# Designing a minibinder against GH23828: what each side chain does at the interface

Target, GH23828 from *Drosophila* (possibly one domain of it): MATSHLPIQKSKYYEHDGEPGCQGLDEVNRMFRNFWDPTAYWVCDKQGTKARLNRCRQSQLYSEELGRCVHYAEWSWTEPKEPPSRPK

Starting binder, a 90-residue minibinder: NRLRRRLRRVLRRLIRMASRRYRPRFRVLYRIIFEEGLELTEEEMEEFIEELEEIERYLRRGGRNRIRMNMMMLRVQRILSRVIERLRAQ

Folding the sequences together gives this model.
Amino acid sequence: MATSHLPIQKSKYYEHDGEPGCQGLDEVNRMFRNFWDPTAYWVCDKQGTKARLNRCRQSQLYSEELGRCVHYAEWSWTEPKEPPSRPK
Amino acid sequence: NRLRRRLRRVLRRLIRMASRRYRPRFRVLYRIIFEEGLELTEEEMEEFIEELEEIERYLRRGGRNRIRMNMMMLRVQRILSRVIERLRAQ
Repeated sequence: MATSHLPIQKSKYYEHDGEPGCQGLDEVNRMFRNFWDPTAYWVCDKQGTKARLNRCRQSQLYSEELGRCVHYAEWSWTEPKEPPSRPK
Repeated sequence: NRLRRRLRRVLRRLIRMASRRYRPRFRVLYRIIFEEGLELTEEEMEEFIEELEEIERYLRRGGRNRIRMNMMMLRVQRILSRVIERLRAQ
């Protein structure tokens, strides 16, 4: 597969854990990957409130691709994506 | 297998010494490898050992920087992902 000619935009994901800001309606009732802890994920329950940290069951890891916890055999690492907003 | 025993021992040490923030990650890795029986090549075991021992050395020196820990844990995640991808392709 040929690689892209475009420069890869530098990600800031190593500077934080991916906690979403929960500021947009597009974040409400969504799960967000914890960037460096695949056993956990963030949830925005309500616009403007702090995200809640949740944890997958045993032997499960959060799949950003599938949007849910999966057995590790179905899990793949992906390049983290920044959430739509950040906590203040 | 000598590499497998070394990997088991470093994971057990990390589970004991890591803070509550990081301990669950090491426990899940231990479960996947040693309780669920994830098949690792010698090269994959060496990759895990190298990274996990680096984390251990950092913690023993009193390292507490969350960004540094997160970056090291990310490298462990990527090794695990490559192992799983290899096994799926078989």

## The site

The binder used two helices, helix 2 and helix 4. On the target, they met a surface built from Gln58, Ser59 and Tyr72 on one side and an aromatic, loop-rich stretch with Trp36, Pro38, Trp75 and Trp77 on the other. In the starting model, binder residues Arg31, Ile32 and Glu36 of helix 2 covered the first part. Met71, Gln77, Ser81, Ile84 and Arg88 of helix 4 lay along the second, with Met71 reaching Tyr14.

The structures are models, and every effect on binding described here comes from a computed interface score, not from an experiment. Each variant is compared with the parent sequence, meaning the best design up to that point.

## Helix 2 over Gln58, Ser59 and Tyr72

The first variant was R31K. In the parent sequence, binder Arg31 sat on helix 2 with its long side chain against target Gln58. The change is predicted to be deleterious, by a plain margin. The model gave no dependable placement for Lys31, so its contacts can't be read. Lysine keeps the positive charge but not arginine's broad, flat end group, which may have weakened the packing on Gln58.

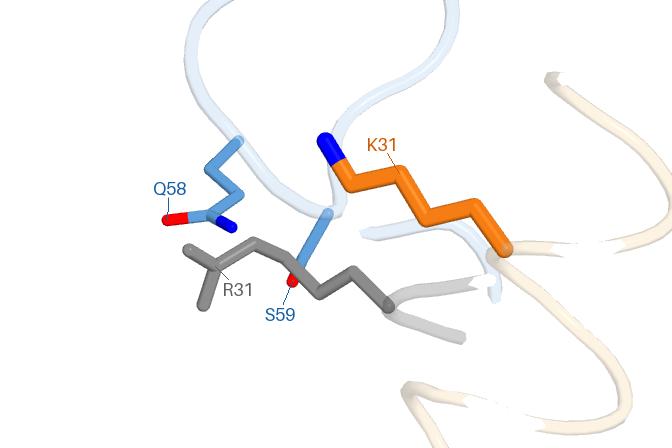
R31K in close-up, with the old side chain in gray, the new one in orange, and target residues Gln58 and Ser59 in blue. Only one of the repeated predictions is pictured each time, with dashes for its possible hydrogen bonds; the text follows the consensus of the predictions, so the two can differ.

Next came I32L, also on helix 2, where binder Ile32 rested against the ring of target Tyr72. This one is expected to hurt badly. Again the variant had no reliable pose. Isoleucine and leucine are equally greasy and nearly equal in size, so the likeliest culprit is side-chain shape, although no contacts are available to confirm it.

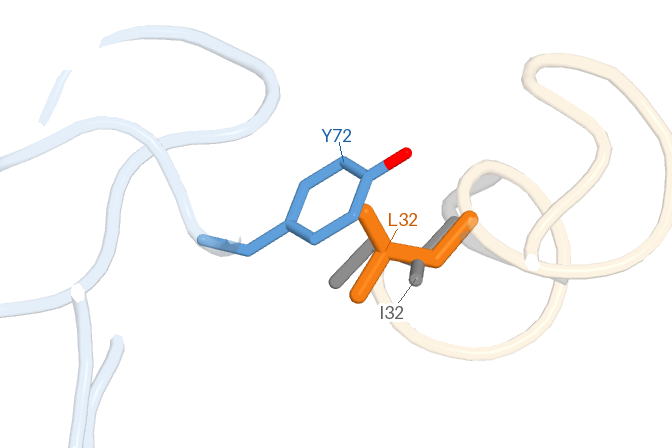
I32L beside target Tyr72, with the variant laid onto the parent's pose.

E36M altered the residue one helical turn further along. Binder Glu36 hydrogen-bonded to target Ser59 and also packed on Tyr72. The parent sequence stayed ahead here too, as the change is predicted to be plainly deleterious. Met36 did touch Ser59, Leu61 and Tyr72, but the hydrogen bond was gone and the whole binder settled differently. Val28 moved from Thr39 to Asp37, and Arg31 left Gln58 and ended up near Arg55, a residue of like charge. A plausible reading is that extra greasy contact didn't make up for the lost acid.

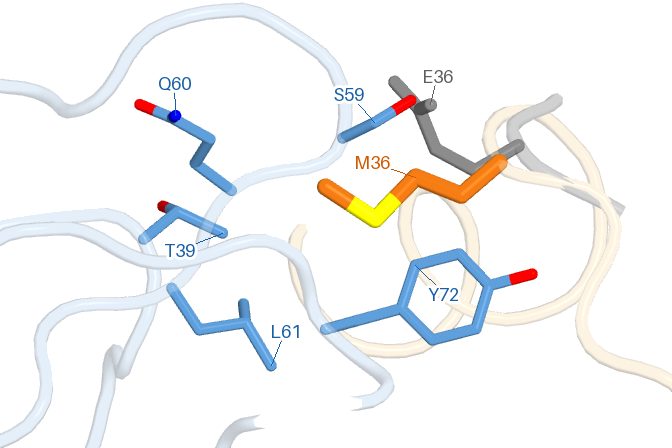
E36M near target Ser59, Leu61 and Tyr72, with the old binder laid onto the new pose.

The same position was then tried as E36Q, which replaced the acid that bonded to Ser59 with its uncharged amide counterpart. It is expected to hurt, and by a large amount. No trustworthy pose came out of the model. Glutamine is close to glutamate in size and can still hydrogen-bond, so the result hints that the negative charge itself mattered. Why glutamine fared even worse than methionine is not something the contacts explain.

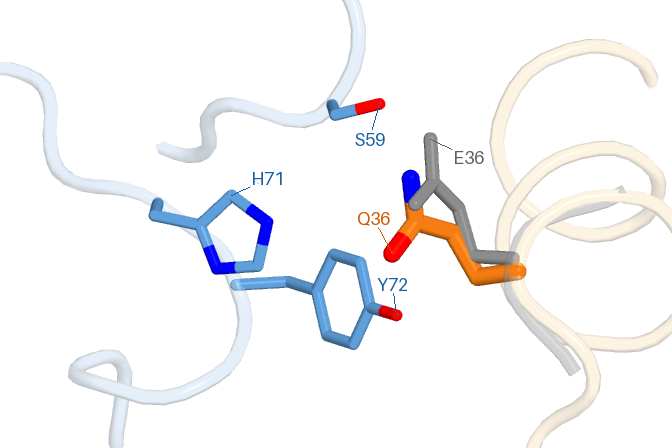
E36Q near target Ser59, His71 and Tyr72, with the variant laid onto the parent's pose.

V28Y put a large aromatic residue two turns before Glu36. Binder Val28 was a small, greasy contact for target Thr39. The change is predicted to be strongly deleterious. Tyr28 could not be placed with confidence. The simplest inference is size: a tyrosine is much bulkier than a valine, and there may be no room for it between helix 2 and the target.

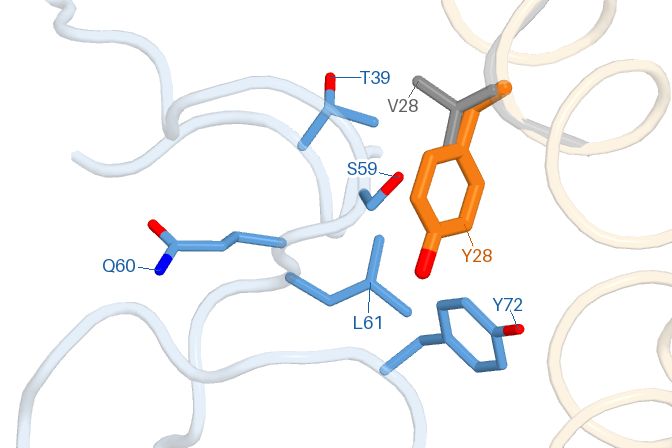
V28Y near target Thr39, Ser59 and Leu61, with the variant laid onto the parent's pose.

## Around Tyr72, Tyr14 and Pro38

I84F moved the focus to helix 4. There, binder Ile84 packed on target Tyr72, Ala73 and Trp75. With phenylalanine in its place, binding is expected to suffer, by a plain margin. The variant's pose was too uncertain to say what Phe84 touched. An aromatic ring might seem a natural partner for Tyr72 and Trp75, but it is also larger than isoleucine, and that added bulk is the probable problem.

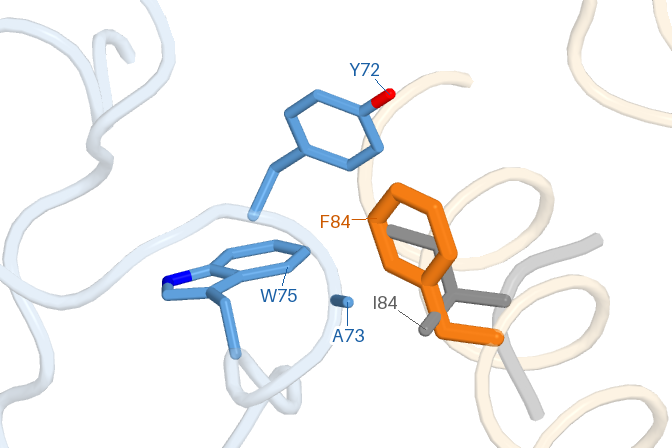
I84F in close-up, with target Tyr72, Ala73 and Trp75.

E36K returned to helix 2 and the glutamate that held Ser59 and packed on Tyr72, this time reversing its charge. The change is predicted to be highly deleterious. Once more there was no pose worth interpreting. Together with E36Q, this fits the idea that the site favors a negative charge at position 36, since neither the neutral amide nor the positive lysine could stand in for it.

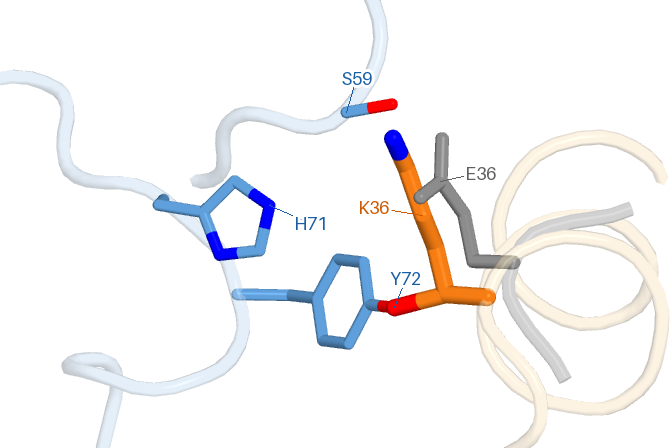
E36K in close-up, with target Ser59, His71 and Tyr72.

In M71D, a long, greasy helix 4 side chain became a short, charged one. Binder Met71 had been packing on target Tyr14. The variant lost plainly to the parent sequence and is expected to hurt binding. Asp71 had no dependable placement. Aspartate brings a charge and little reach, either of which could make it a poor partner for an aromatic ring.

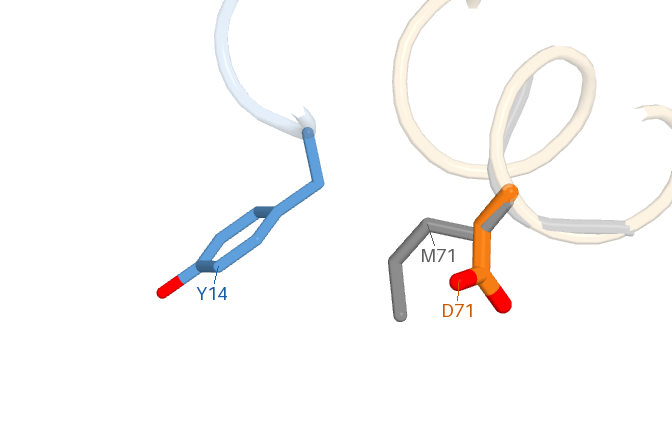
M71D beside target Tyr14, with the variant laid onto the parent's pose.

Q77L changed a helix 4 residue in the middle of the aromatic stretch. The side chain of binder Gln77 hydrogen-bonded to the backbone of target Trp36 and packed on Trp36, Pro38 and Trp77. The change is predicted to be strongly beneficial, so Q77L became the new parent sequence.

The contacts alone would not have suggested this. Leu77 gave up the hydrogen bond and was seen packing only on Pro38. Elsewhere, Arg31 gained contact with Ser59, while Arg25 lost Trp36, Ile67 lost Glu15, and Arg88 lost its hydrogen bond to Ser76. The likely reason is polarity: leucine has no polar group to satisfy in a neighborhood dominated by proline and tryptophan.

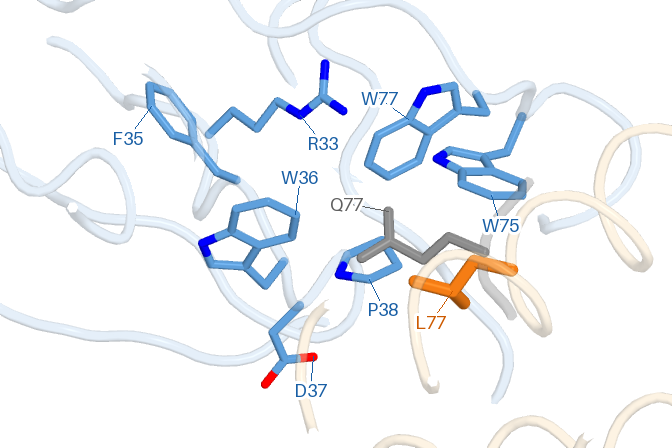
Q77L in close-up, with target Trp36, Pro38, Trp75 and Trp77 among the residues drawn.

## From Tyr72 to Arg55 and Trp77

I84V was built on the parent sequence that now carried Leu77. It trimmed binder Ile84, which lay against target Tyr72, Ala73 and Trp75. The change is predicted to be neutral, and the parent sequence was kept. Val84 still packed on Tyr72 and Ala73 but no longer on Trp75. Valine is slightly smaller and just as greasy, so this spot seems to accept a little less bulk, in contrast to the larger phenylalanine.

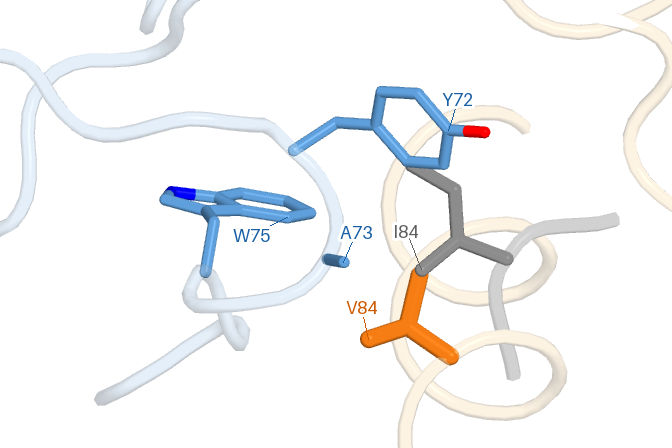
I84V in close-up, with target Tyr72, Ala73 and Trp75.

E36D shortened the helix 2 acid by one carbon while keeping its charge. Glu36 was still hydrogen-bonded to target Ser59 and packed on Tyr72. The outcome is predicted to be about even, so the parent sequence did not change. Asp36 kept both contacts, and small gains appeared elsewhere, including Arg25 on Trp36 and Leu77 on Trp75. This supports the charge reading: the one replacement so far that stayed acidic was also the one that held its ground.

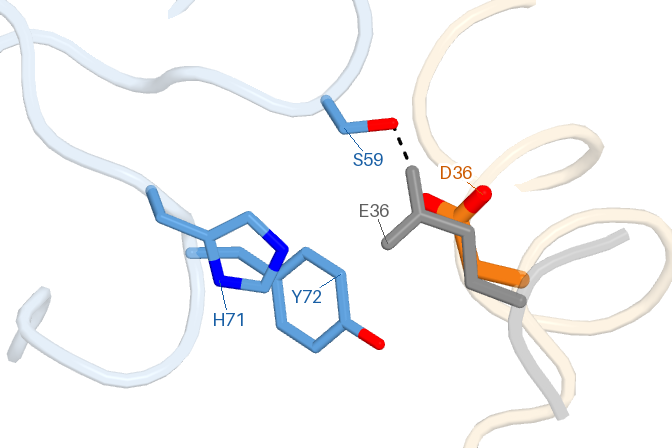
E36D in close-up, with target Ser59, His71 and Tyr72.

P24G tested the edge of the interface. Binder Pro24, early in helix 2, packed on target Arg55. The change is expected to make little difference, and it was not carried forward. Gly24 has no side chain to offer and made no lasting contact with the target, while Glu36 picked up packing on Ser59 and Ile67 reached Tyr14 and Glu15. The contact with Arg55 was probably worth little.

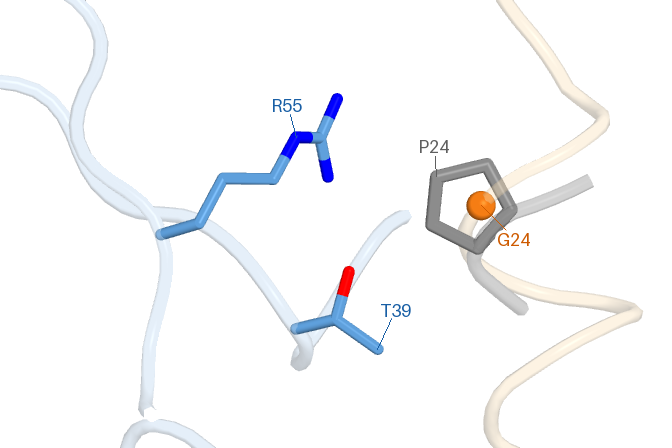
P24G in close-up, with target Thr39 and Arg55.

S81N enlarged a small polar residue on helix 4. The side chain of binder Ser81 hydrogen-bonded to the backbone of target Trp77, and the residue packed on Trp75 and Trp77. This variant is predicted to be neutral as well, and the parent sequence stood. Asn81 kept the hydrogen bond and the packing on Trp77 but lost Trp75. Away from the change, binder Arg21 formed a salt bridge with target Asp17. Both side chains are polar and can make the same bond, which may be why they scored alike.

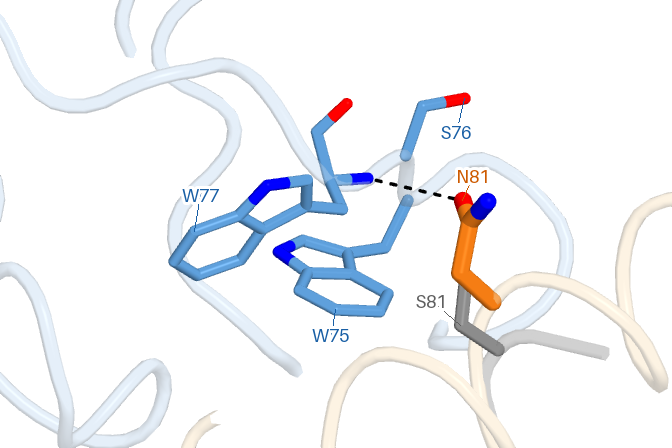
S81N in close-up, with target Trp75, Ser76 and Trp77.

## Ser59, Pro38 and Trp36

R31E went back to the helix 2 residue over target Gln58, which in this parent sequence also packed on Ser59. Here the positive arginine became a negative glutamate. The change is expected to help, by a plain margin, and the parent sequence now carried both Q77L and R31E.

Glu31 stayed on Gln58, and its side chain formed a hydrogen bond to the backbone of Ser59. Nearby, Glu35 hydrogen-bonded to Gln58, Glu36 packed on Ser59, and Arg25 regained Trp36. The new bond to Ser59 is a reasonable explanation, and it suggests that a positive charge was never essential at this position.

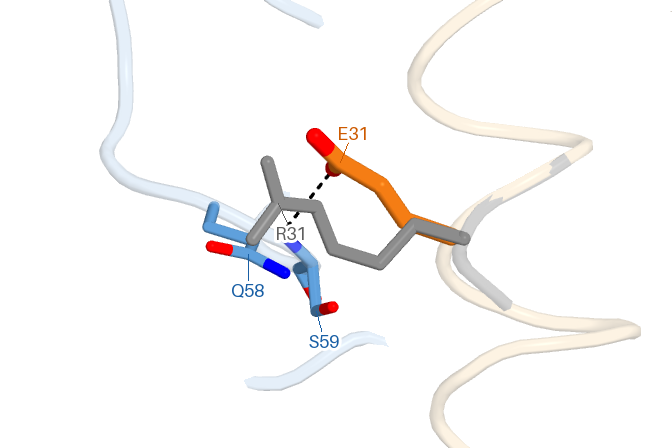
R31E in close-up, with target Gln58 and Ser59.

L77A cut back the leucine that packed on target Pro38 and Trp77. The change is predicted to be severely deleterious. Ala77 made only slight contact with Trp75 and Trp77. Arg25 gained a salt bridge with target Asp37 but lost Trp36 and Pro38, and the hydrogen bond from Glu85 to Ser76 disappeared. Alanine is as nonpolar as leucine but much smaller, so position 77 appears to need bulk as well as greasiness.

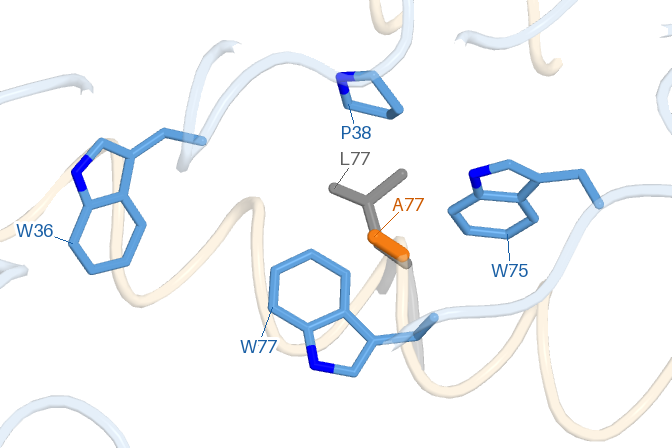
L77A in close-up, with target Trp36, Pro38, Trp75 and Trp77.

M71Q revisited helix 4, where Met71 now packed on target Trp36 instead of Tyr14. The change is predicted to be neutral, so methionine stayed. Gln71 turned up against Tyr14, the side chain of Asn70 hydrogen-bonded to the backbone of Tyr14, and Leu74 also touched that ring. In exchange, Arg25 lost Pro38 and Val28 lost Ser59. Glutamine is polar but uncharged and about as long as methionine, which may be why it was tolerated where aspartate was not.

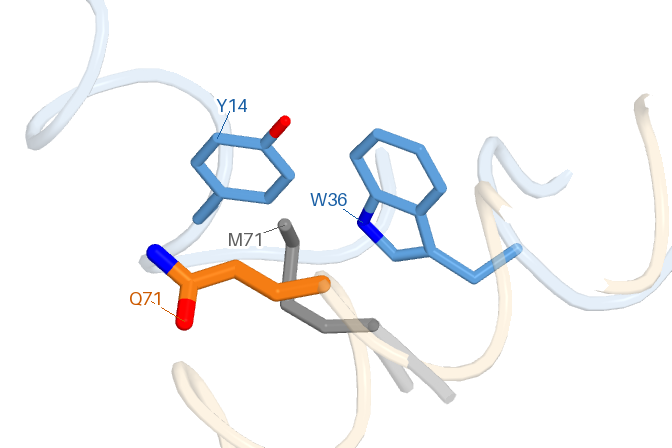
M71Q in close-up, with target Tyr14 and Trp36.

E36P replaced the helix 2 acid that hydrogen-bonded to target Ser59 and packed on both Ser59 and Tyr72. The change is expected to hurt, by a plain margin. Pro36 made no steady contact with the target, and the binder shifted. Glu35 moved onto Tyr72, while Val28 lost Ser59 and Leu61. Proline can supply neither the charge nor the side-chain hydrogen bond, which fits the earlier results at this position.

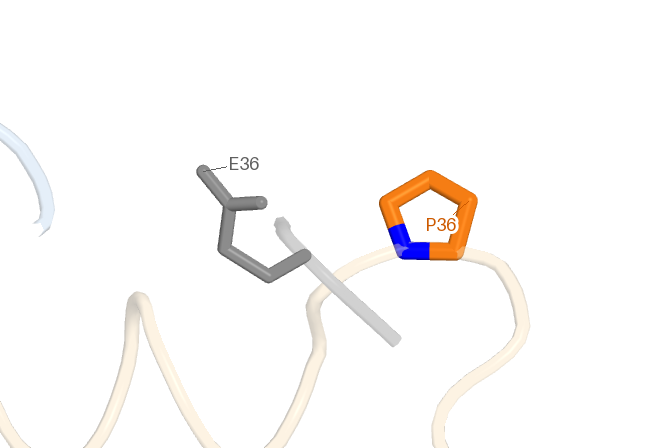
E36P in close-up, with the old binder laid onto the new pose and no target residue close enough to be drawn.

## The final design

The best design was the parent sequence carrying R31E/Q77L, predicted to be far better than the starting binder: NRLRRRLRRVLRRLIRMASRRYRPRFRVLYEIIFEEGLELTEEEMEEFIEELEEIERYLRRGGRNRIRMNMMMLRVLRILSRVIERLRAQ

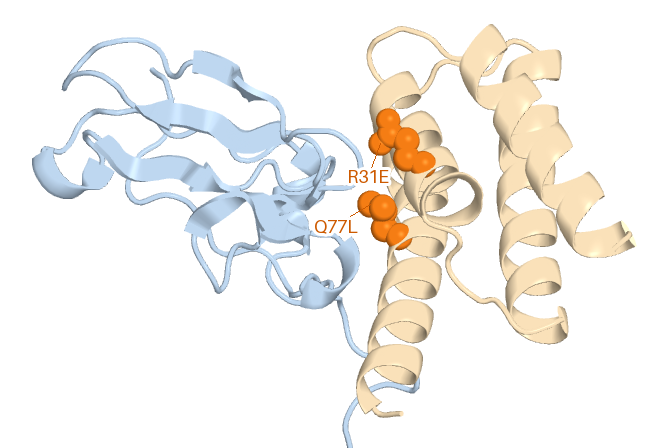
The whole final complex, with the target in pale blue, the binder in pale orange, and the side chains that differ from the start as orange spheres.

## What this target wants from a binder

The predictions favor an acid on helix 2 facing Ser59. At position 36, glutamate and aspartate were interchangeable, while methionine, glutamine, lysine and proline all lost. At position 31, glutamate beat arginine, though only with Leu77 already in place; lysine had lost to arginine before that change.

On helix 4, the region around Pro38 and Trp77 favors a bulky, greasy side chain at position 77. Leucine was far better than glutamine there, and alanine was far too small.

Against Tyr72, the predictions favor branched, greasy residues of moderate size. Isoleucine or valine suited position 84 and phenylalanine did not. At position 32, isoleucine was strongly preferred to leucine. Position 28 is best kept small, since valine held up and tyrosine did not.

Position 71, near Tyr14 and Trp36, accepted methionine or glutamine but not aspartate. Position 81 worked with serine or asparagine, both of which could bond to the backbone of Trp77. Position 24, at the Arg55 edge, seemed to matter little.

Other modelled contacts, such as Arg25 with Trp36 and Arg88 with Ala73, Trp75 and Ser76, were never changed directly, so their importance remains open. For a new binder to this site, the predictions favor acids near Ser59, a full-sized greasy residue over Pro38 and Trp77, and restraint in adding bulk near Thr39 and Tyr72.